A lysine on one of the target's helices marks this binding site, with several side chains of the starting binder gathered around it. The target is a carboxymuconolactone decarboxylase-like domain-containing protein from leotiomyceta, and the binder is a helical miniprotein of 65 residues. All structures here are models, and each gain, loss or preservation of binding is computed rather than measured.

Target sequence: MSRFPPIPPDQLTPEQKKGHDEMDYLAQKTFGSTFTMKNNEGALIGPFAPLLYTPSLASPWLDLSHKVIICPLLTPRERELACFAVLSRTKTAYTIYAHTSIAERLGLTATQISDALSGIVPTDLNERESVTYKFALQLVEMRGPMEAEKFEAAKAVLGREEVAAVMHTVGSFLYSSVLMNAADVPVPEKQ

Starting binder: MTKLEQIKELLDEMVKDFKEEYPNPTPEQRKKLQDELEEEAMKISGGEDIDEVEEILFQIYVFSL

Folding the sequences together gives this model.
Amino acid sequence: MSRFPPIPPDQLTPEQKKGHDEMDYLAQKTFGSTFTMKNNEGALIGPFAPLLYTPSLASPWLDLSHKVIICPLLTPRERELACFAVLSRTKTAYTIYAHTSIAERLGLTATQISDALSGIVPTDLNERESVTYKFALQLVEMRGPMEAEKFEAAKAVLGREEVAAVMHTVGSFLYSSVLMNAADVPVPEKQ
Amino acid sequence: MTKLEQIKELLDEMVKDFKEEYPNPTPEQRKKLQDELEEEAMKISGGEDIDEVEEILFQIYVFSL
């Protein structure tokens, strides 16, 4: 199944327990019951499971990830569109599952989500949302320095600080995609 | 109505009013609202139910703001 199996709470080392408790607490407060983050044994799943195998990295990862999620420089819809641009290329199954649930709660339609996951700019977005998705896709696809014309086109609509926020959002979801895809993290079973 | 329910209703109304006033808010305006939401929530809670208050705030930041 996963190459980094979820660890039931009663089997955690002290350092793993600290990471588990921090991630459980903050993820629950951030997302509530929007998607499943634990299995039936109470073990954290998704990106949290492989992180417990390098527990000293869990707290820094969590802090950065949370700050990206709540960053006021992007709207929630802009953040999720940047995430979908990453997922259109990484195909990270757990993240697609989780962020489809978030996007639905934010009012993105099934067609918009399907297009975004296919590398297609969704219709019926406002200008900032469309530019955010397009720029995020360019970030995930770039090799070497981005062409000046692409960068300036995004900055003209979003602004410099907001462009930087998209860069961090894309980087954050690429980071977790490496963890989950290498570990072959599954989508959770229906509860 | 519980204190947590009063907090949720007030914060939702504040977000609604903000979006009506600023349909395209700047990052500074959004940050200012975040600070005001936190301040108002703590006033009503009186320092009680901190974890539940934070949950209300974070979910607003993630899903509404």

The lysine is target K29, in a helical stretch from Y25 to F31. The binder's third helix lies against this stretch and also reaches target H66, I69, I70, R79, I102, R105 and L106. Its second helix meets the target loop from P72 to T75, along with I70 and E162. Each trial makes substitutions in the incumbent, the best binder so far, and is compared with it.

## Trial 1: P27A/Q34A/Q59H

Binder P27 rests against target L73 and E162, binder Q34 hydrogen-bonds to the backbone of target I70, and binder Q59 grazes the target around K29. With P27A/Q34A/Q59H, predicted affinity is lower. No reliable bound arrangement emerges. Alanine cannot make the glutamine's hydrogen bond, which may matter, but the substitutions cannot be judged separately.

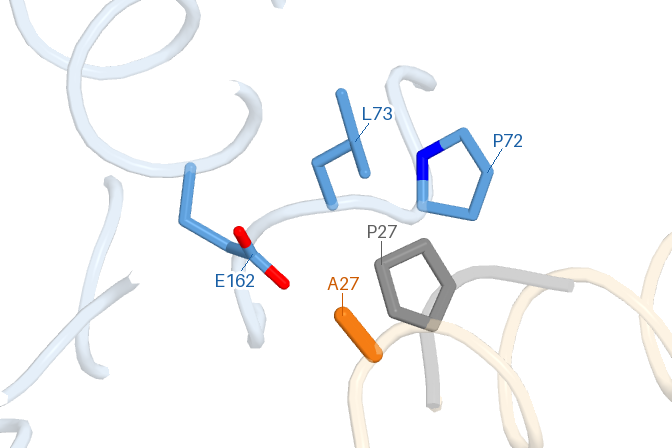
Binder P27A beside target P72, L73 and E162, with the old side chain gray, the new one orange and target residues blue. Here and below, any dashes link polar atoms that lie close in one sampled model; the text follows the consensus of the predictions, so the two can differ.

## Trial 2: K31A/F58H/Y61L

K31A/F58H/Y61L alters the binder side chains that touch, respectively, target P72, the L26, K29 and H66 group, and I70. This variant is a poorer predicted binder. Most contacts survive, but binder H58 does not reach target L26. All the replacements are smaller, so reduced nonpolar burial is a plausible cause.

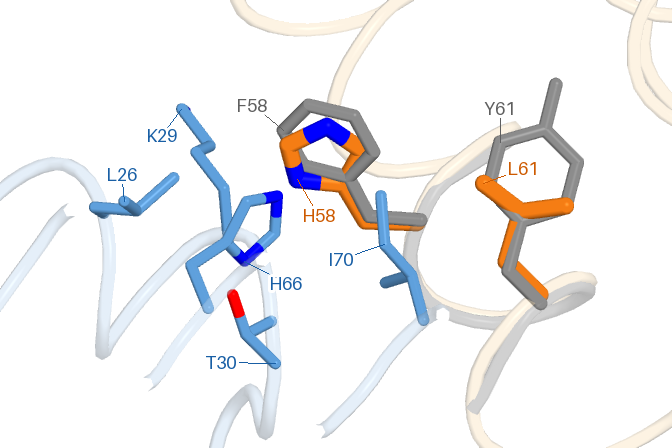
Binder F58H and Y61L with target L26, K29, H66 and I70.

## Trial 3: K31E/E55R/F58P/V62I

Binder K31 touches target P72, and binder E55 and F58 flank target K29. Binder V62 contacts target F31 and I69, while its backbone hydrogen-bonds to target R79. K31E/E55R/F58P/V62I is predicted to impair binding severely, and the complex cannot be modelled with confidence. Proline probably disrupts the third helix, and arginine may repel the target lysine.

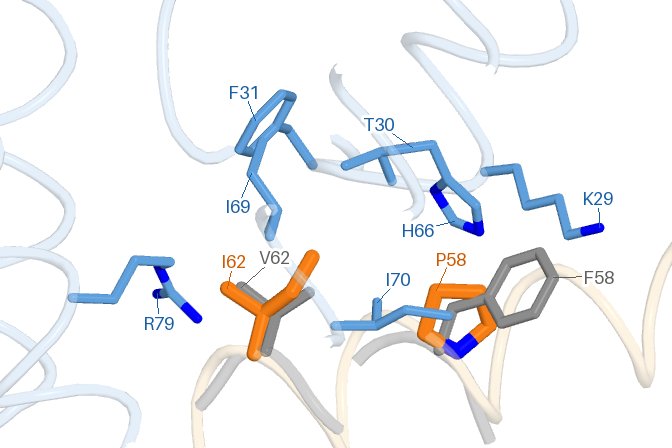
Binder V62I and F58P with target K29, F31, H66, I69 and R79.

## Trial 4: P27V/D51E/E54D/F63R

P27V/D51E/E54D/F63R changes the binder's proline beside target L73, its acids hydrogen-bonded to target Y25, and its phenylalanine among target F31, T34, I102, R105 and L106. Binder E54 also forms a salt bridge with target K29. Predicted affinity is much lower, and the binder's placement becomes uncertain. One suspect is the arginine, which would bring positive charge into a largely nonpolar pocket next to target R105.

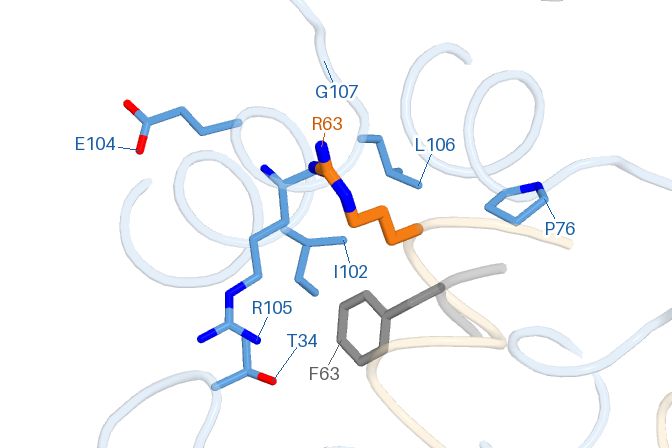
Binder F63R with target T34, I102, R105 and L106.

## Trial 5: E55Q

E55Q removes the charge from a binder side chain lying against target K29. Predicted binding is essentially unchanged, so the substitution is not kept. Glutamine preserves the contact, although binder F63 slips away from target L106. A negative charge at position 55 appears dispensable.

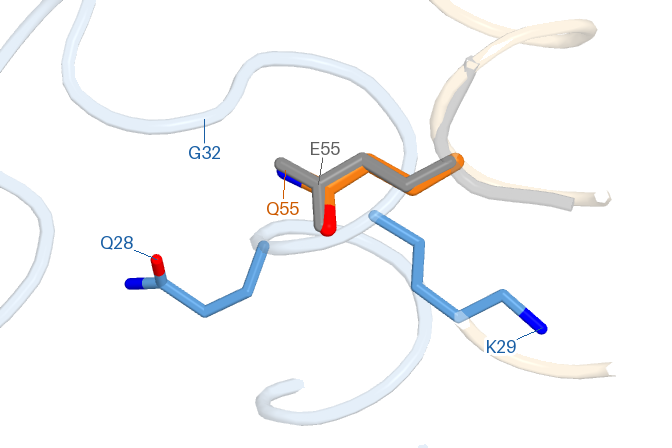
Binder E55Q with target Q28, K29 and G32.

## Trial 6: E55D

E55D keeps the binder's charge beside target K29 but shortens the side chain by one methylene. The change is expected to hurt, even though aspartate stays against the lysine and gains a salt bridge. Binder F63 again loses target L106, but that was harmless in trial 5. The contacts leave the result unexplained, though aspartate's weak helix propensity could contribute.

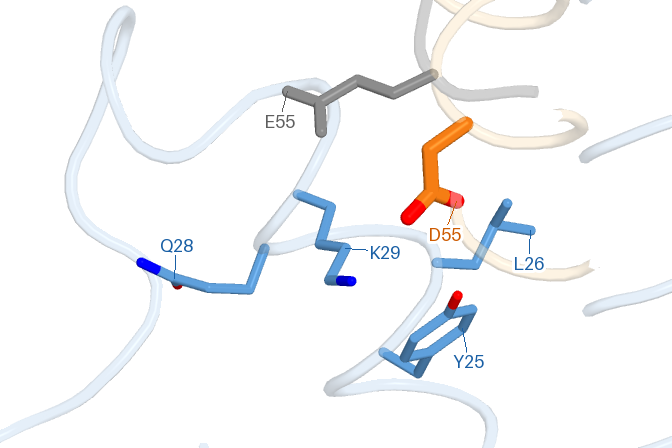
Binder E55D with target Y25, Q28 and K29.

## Trial 7: P27A/E28K/F58D

Binder P27 touches target L73 and E162, binder E28 has no lasting partner, and binder F58 lies against target L26, K29 and H66. After P27A/E28K/F58D, predicted affinity is about the same, and the incumbent stays.

The alanine retains only target L73. Binder D58 forms a salt bridge with target K29 and a hydrogen bond with target H66, while binder Q59 gains hydrogen bonds to the backbone of target K29 and T30. These polar contacts may offset the loss of the ring.

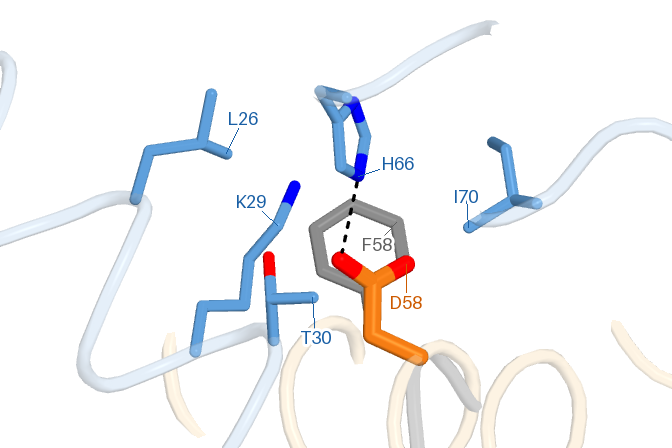
Binder F58D with target L26, K29, T30 and H66.

## Trial 8: P27Q/V62Y/F63Q

P27Q/V62Y/F63Q replaces the binder's proline near target L73 and its neighbouring valine and phenylalanine, which both touch target F31. The result is a far poorer predicted binder, with no dependable docking geometry. Tyrosine may be too bulky for the valine's place, and glutamine too polar for the phenylalanine's.

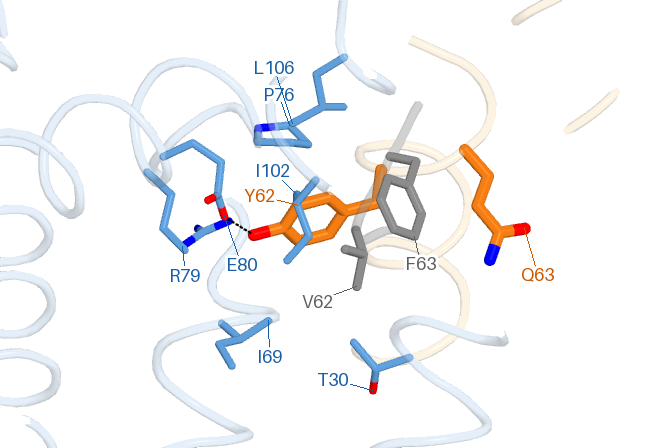
Binder V62Y and F63Q with target I69, R79, I102 and L106.

## Trial 9: P27S

Binder P27 touches target L73 and E162 but cannot donate a hydrogen bond. With P27S, the modelled interface improves, and this design becomes the incumbent. Serine stays against target L73 and hydrogen-bonds both to its backbone and to target E162. A small donor seems well suited to these nearby acceptors.

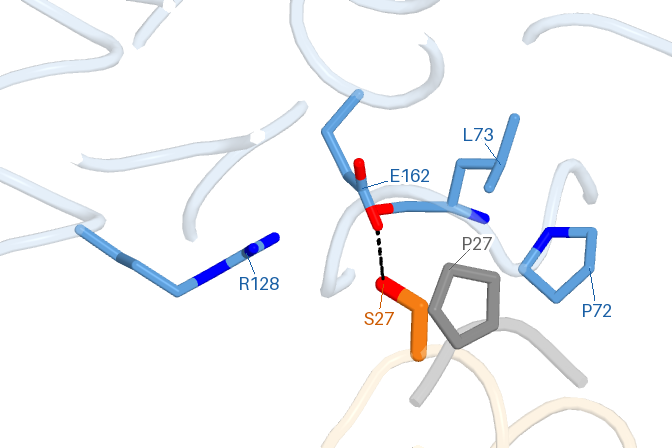
Binder P27S with target P72, L73, R128 and E162.

## Trial 10: R30L/E54Y/F58Q

Binder R30 hydrogen-bonds to the backbone of target P72 and touches T75, though it lies near the similarly charged target R128. Binder E54 pairs with target K29, beside binder F58. R30L/E54Y/F58Q is expected to hurt considerably.

The leucine keeps only target T75, the tyrosine finds no stable partner, and the glutamine hydrogen-bonds to target H66 but leaves L26 and K29. Loosening the hold on both the loop and the lysine probably outweighs any relief of charge repulsion.

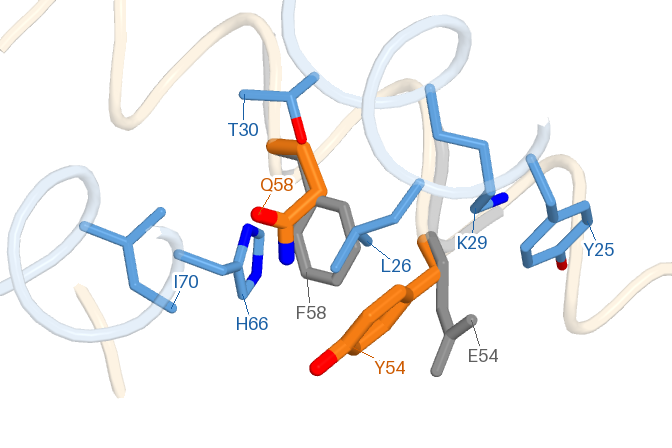
Binder F58Q and E54Y with target Y25, L26, K29 and H66.

## Trial 11: R30T/F58S/F63Y

R30T/F58S/F63Y shortens the binder side chains at target P72 and K29, and adds a hydroxyl to the ring beside target F31. The modelled interface deteriorates. Threonine and serine make only glancing contact, whereas tyrosine keeps the ring's packing and hydrogen-bonds to target T34 and the backbone of target F31. The truncations are the likelier cause, although tyrosine is not tested alone.

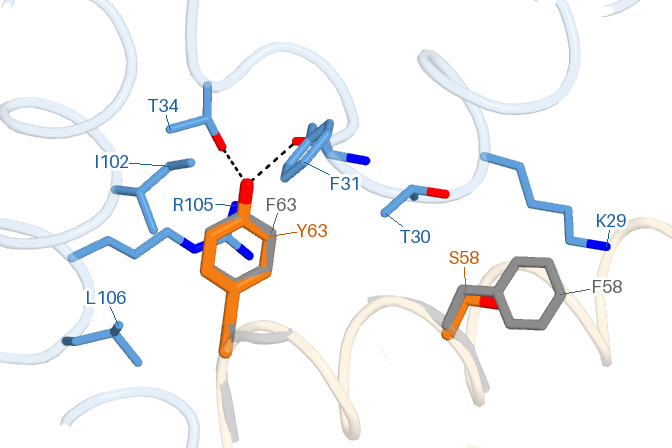
Binder F63Y and F58S with target K29, F31, T34, I102 and R105.

## Trial 12: F63D

F63D puts a short acid in place of the binder ring that sits among target F31, T34, I102 and R105. Predicted affinity is far lower, and no convincing complex is found. This single substitution points to the pocket as an anchor: aspartate would leave much of it empty and is costly to strip of water.

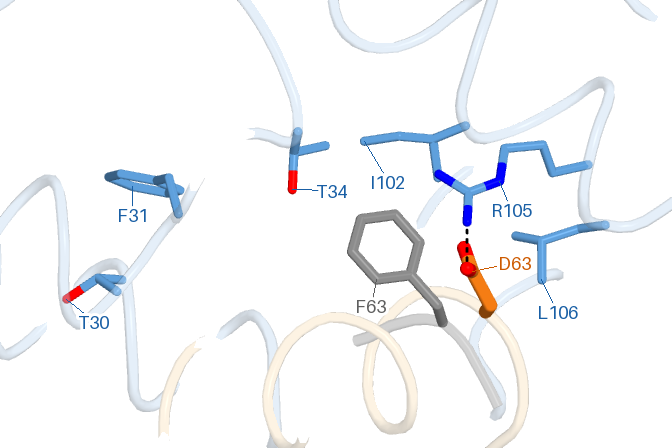
Binder F63D with target F31, T34, I102 and R105.

## Trial 13: E55Q/Y61F/L65M

Binder E55 touches target K29, binder Y61 rests on target I70, and binder L65 brushes target T75 and P76. E55Q/Y61F/L65M gives a better predicted binder, and all three substitutions are carried forward.

Glutamine and phenylalanine keep the same partners, methionine skims target P76, and binder S27 now also leans on target E162. Removing a hydroxyl beside an isoleucine could be favorable, but such similar contacts do not reveal the source of the gain.

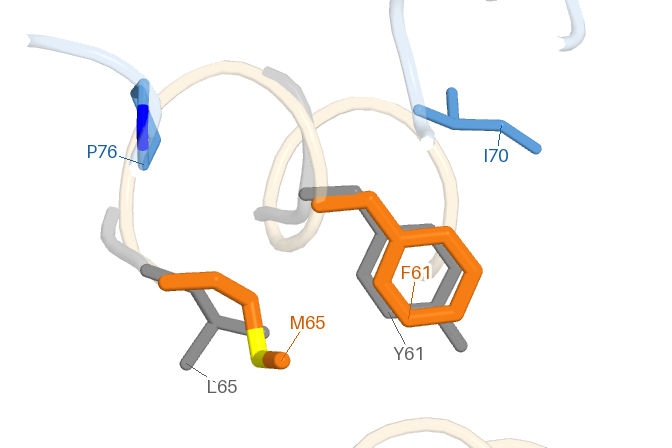
Binder Y61F and L65M with target I70 and P76.

## Trial 14: Q34A/Q55D/M65L

Binder Q34 hydrogen-bonds to the backbone of target I70 and touches P72. Binder Q55 lies against target K29, and binder M65 is marginal at target P76. Q34A/Q55D/M65L is predicted to impair binding greatly.

Alanine loses the hydrogen bond, leucine remains peripheral, and aspartate forms a salt bridge with target K29. Aspartate was already unfavorable in trial 6, and the missing backbone bond may compound the cost.

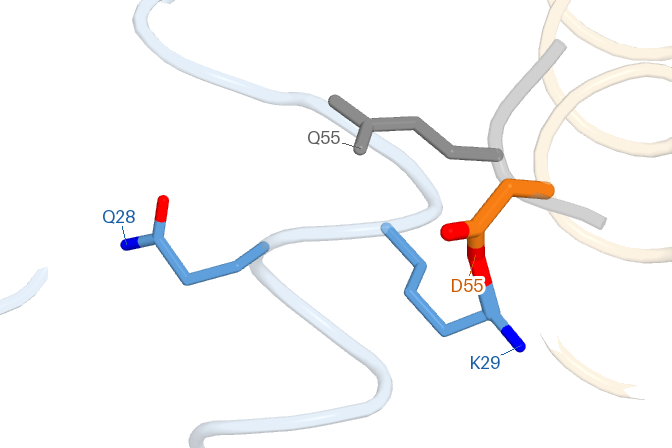
Binder Q55D with target Q28 and K29.

## Trial 15: Q55I

Q55I exchanges the binder's amide at target K29 for a branched hydrocarbon. Predicted affinity is lower. Isoleucine still touches the lysine, while binder F58 gains target I70 and binder F63 loses target T34. Taken with the earlier variants, this suggests that position 55 prefers a long, flexible, polar side chain.

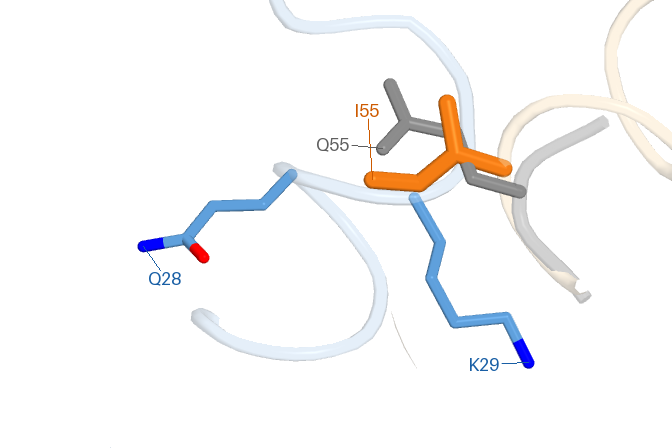
Binder Q55I with target Q28 and K29.

## Trial 16: E9K/K31I/D51E/V62A

Binder E9 has no persistent target contact, binder K31 touches target P72, and binder D51 hydrogen-bonds to target Y25. Binder V62 contacts target F31 and I69 and, through its backbone, R79. E9K/K31I/D51E/V62A is predicted to improve binding and becomes the incumbent.

The new lysine stays clear of the target, isoleucine rests on target P72, and glutamate lies against target Y25, whose hydrogen bond passes to binder E54. Alanine gives up the valine's packing but keeps the backbone bond. Binder Q55 now hydrogen-bonds to target K29 and binder F58 reaches target T30, while binder S27 retains only its hydrogen bond to target E162. The third helix may be settling into a better fit, but no single substitution can be credited.

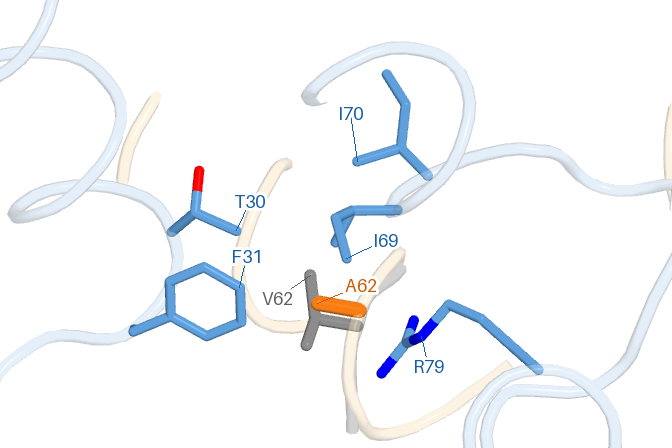
Binder V62A with target F31, I69 and R79.

## Trial 17: F63E

Binder F63 now sits among target F31, I102, R105 and L106. With F63E, the modelled interface deteriorates sharply. Glutamate forms a salt bridge with target R105 but loses all the ring's packing. The hydrogen bonds from binder E54 and Q55 also disappear, as does the contact of binder F58 with target L26. An ion pair apparently cannot replace a filled nonpolar pocket.

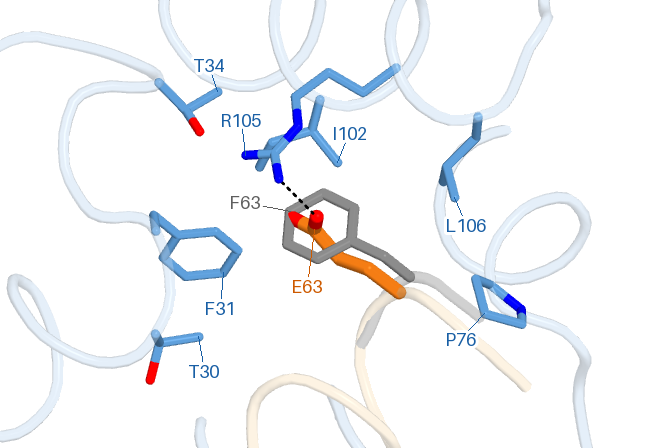
Binder F63E with target F31, I102, R105 and L106.

## Trial 18: I31E/E54Q/Q55K/F63L

I31E/E54Q/Q55K/F63L alters the binder's contact with target P72, its hydrogen bonds to target Y25 and K29, and its ring beside target F31. The variant is a much poorer predicted binder.

Glutamate still touches target P72, binder Q54 switches from target Y25 to K29, and binder K55 meets that lysine without a hydrogen bond. Leucine keeps target F31 and R105 but misses I102 and L106. An underfilled pocket and adjacent positive charges may both contribute.

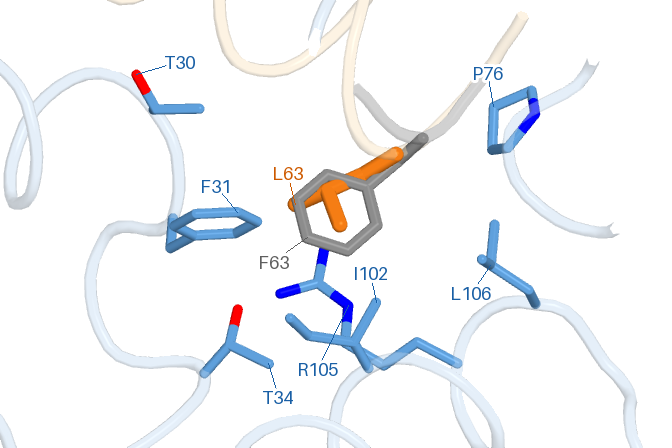
Binder F63L with target F31, I102, R105 and L106.

## What this target wants from a binder

The best design overall comes from trial 16 and carries E9K/P27S/K31I/D51E/E55Q/Y61F/V62A/L65M. It is a far better predicted binder than the start, and its interface is modelled with confidence.

Final binder: MTKLEQIKKLLDEMVKDFKEEYPNPTSEQRIKLQDELEEEAMKISGGEDIEEVEQILFQIFAFSM

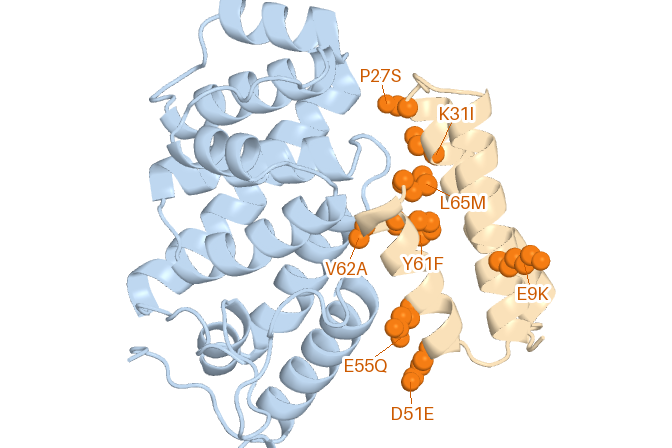
The final complex, with the target pale blue, the binder pale orange and side chains that differ from the start shown as orange spheres.

Most clearly, the predictions favor phenylalanine at binder position 63, against target F31, I102, R105 and L106. Either acid there is very costly on its own.

On the same helix, they favor a long polar side chain at 55 beside target K29, rather than aspartate or isoleucine. The best model also has glutamates at 51 and 54 beside target Y25, glutamine at 59 bonded to target R105, phenylalanine at 61 on target I70, and a small residue at 62 whose backbone meets target R79. Phenylalanine at 58 spans target L26, K29, T30 and H66, although aspartate is tolerated there in one combination.

On the second helix, the predictions favor serine at 27 as a donor to target E162. Isoleucine at 31 on target P72, and arginine at 30 and glutamine at 34 bonded to the target backbone, complete that edge, though their support comes only from combined substitutions.

The models argue against shortening those backbone-binding side chains, placing proline within the third helix, or giving up the ring at 63 for a salt bridge.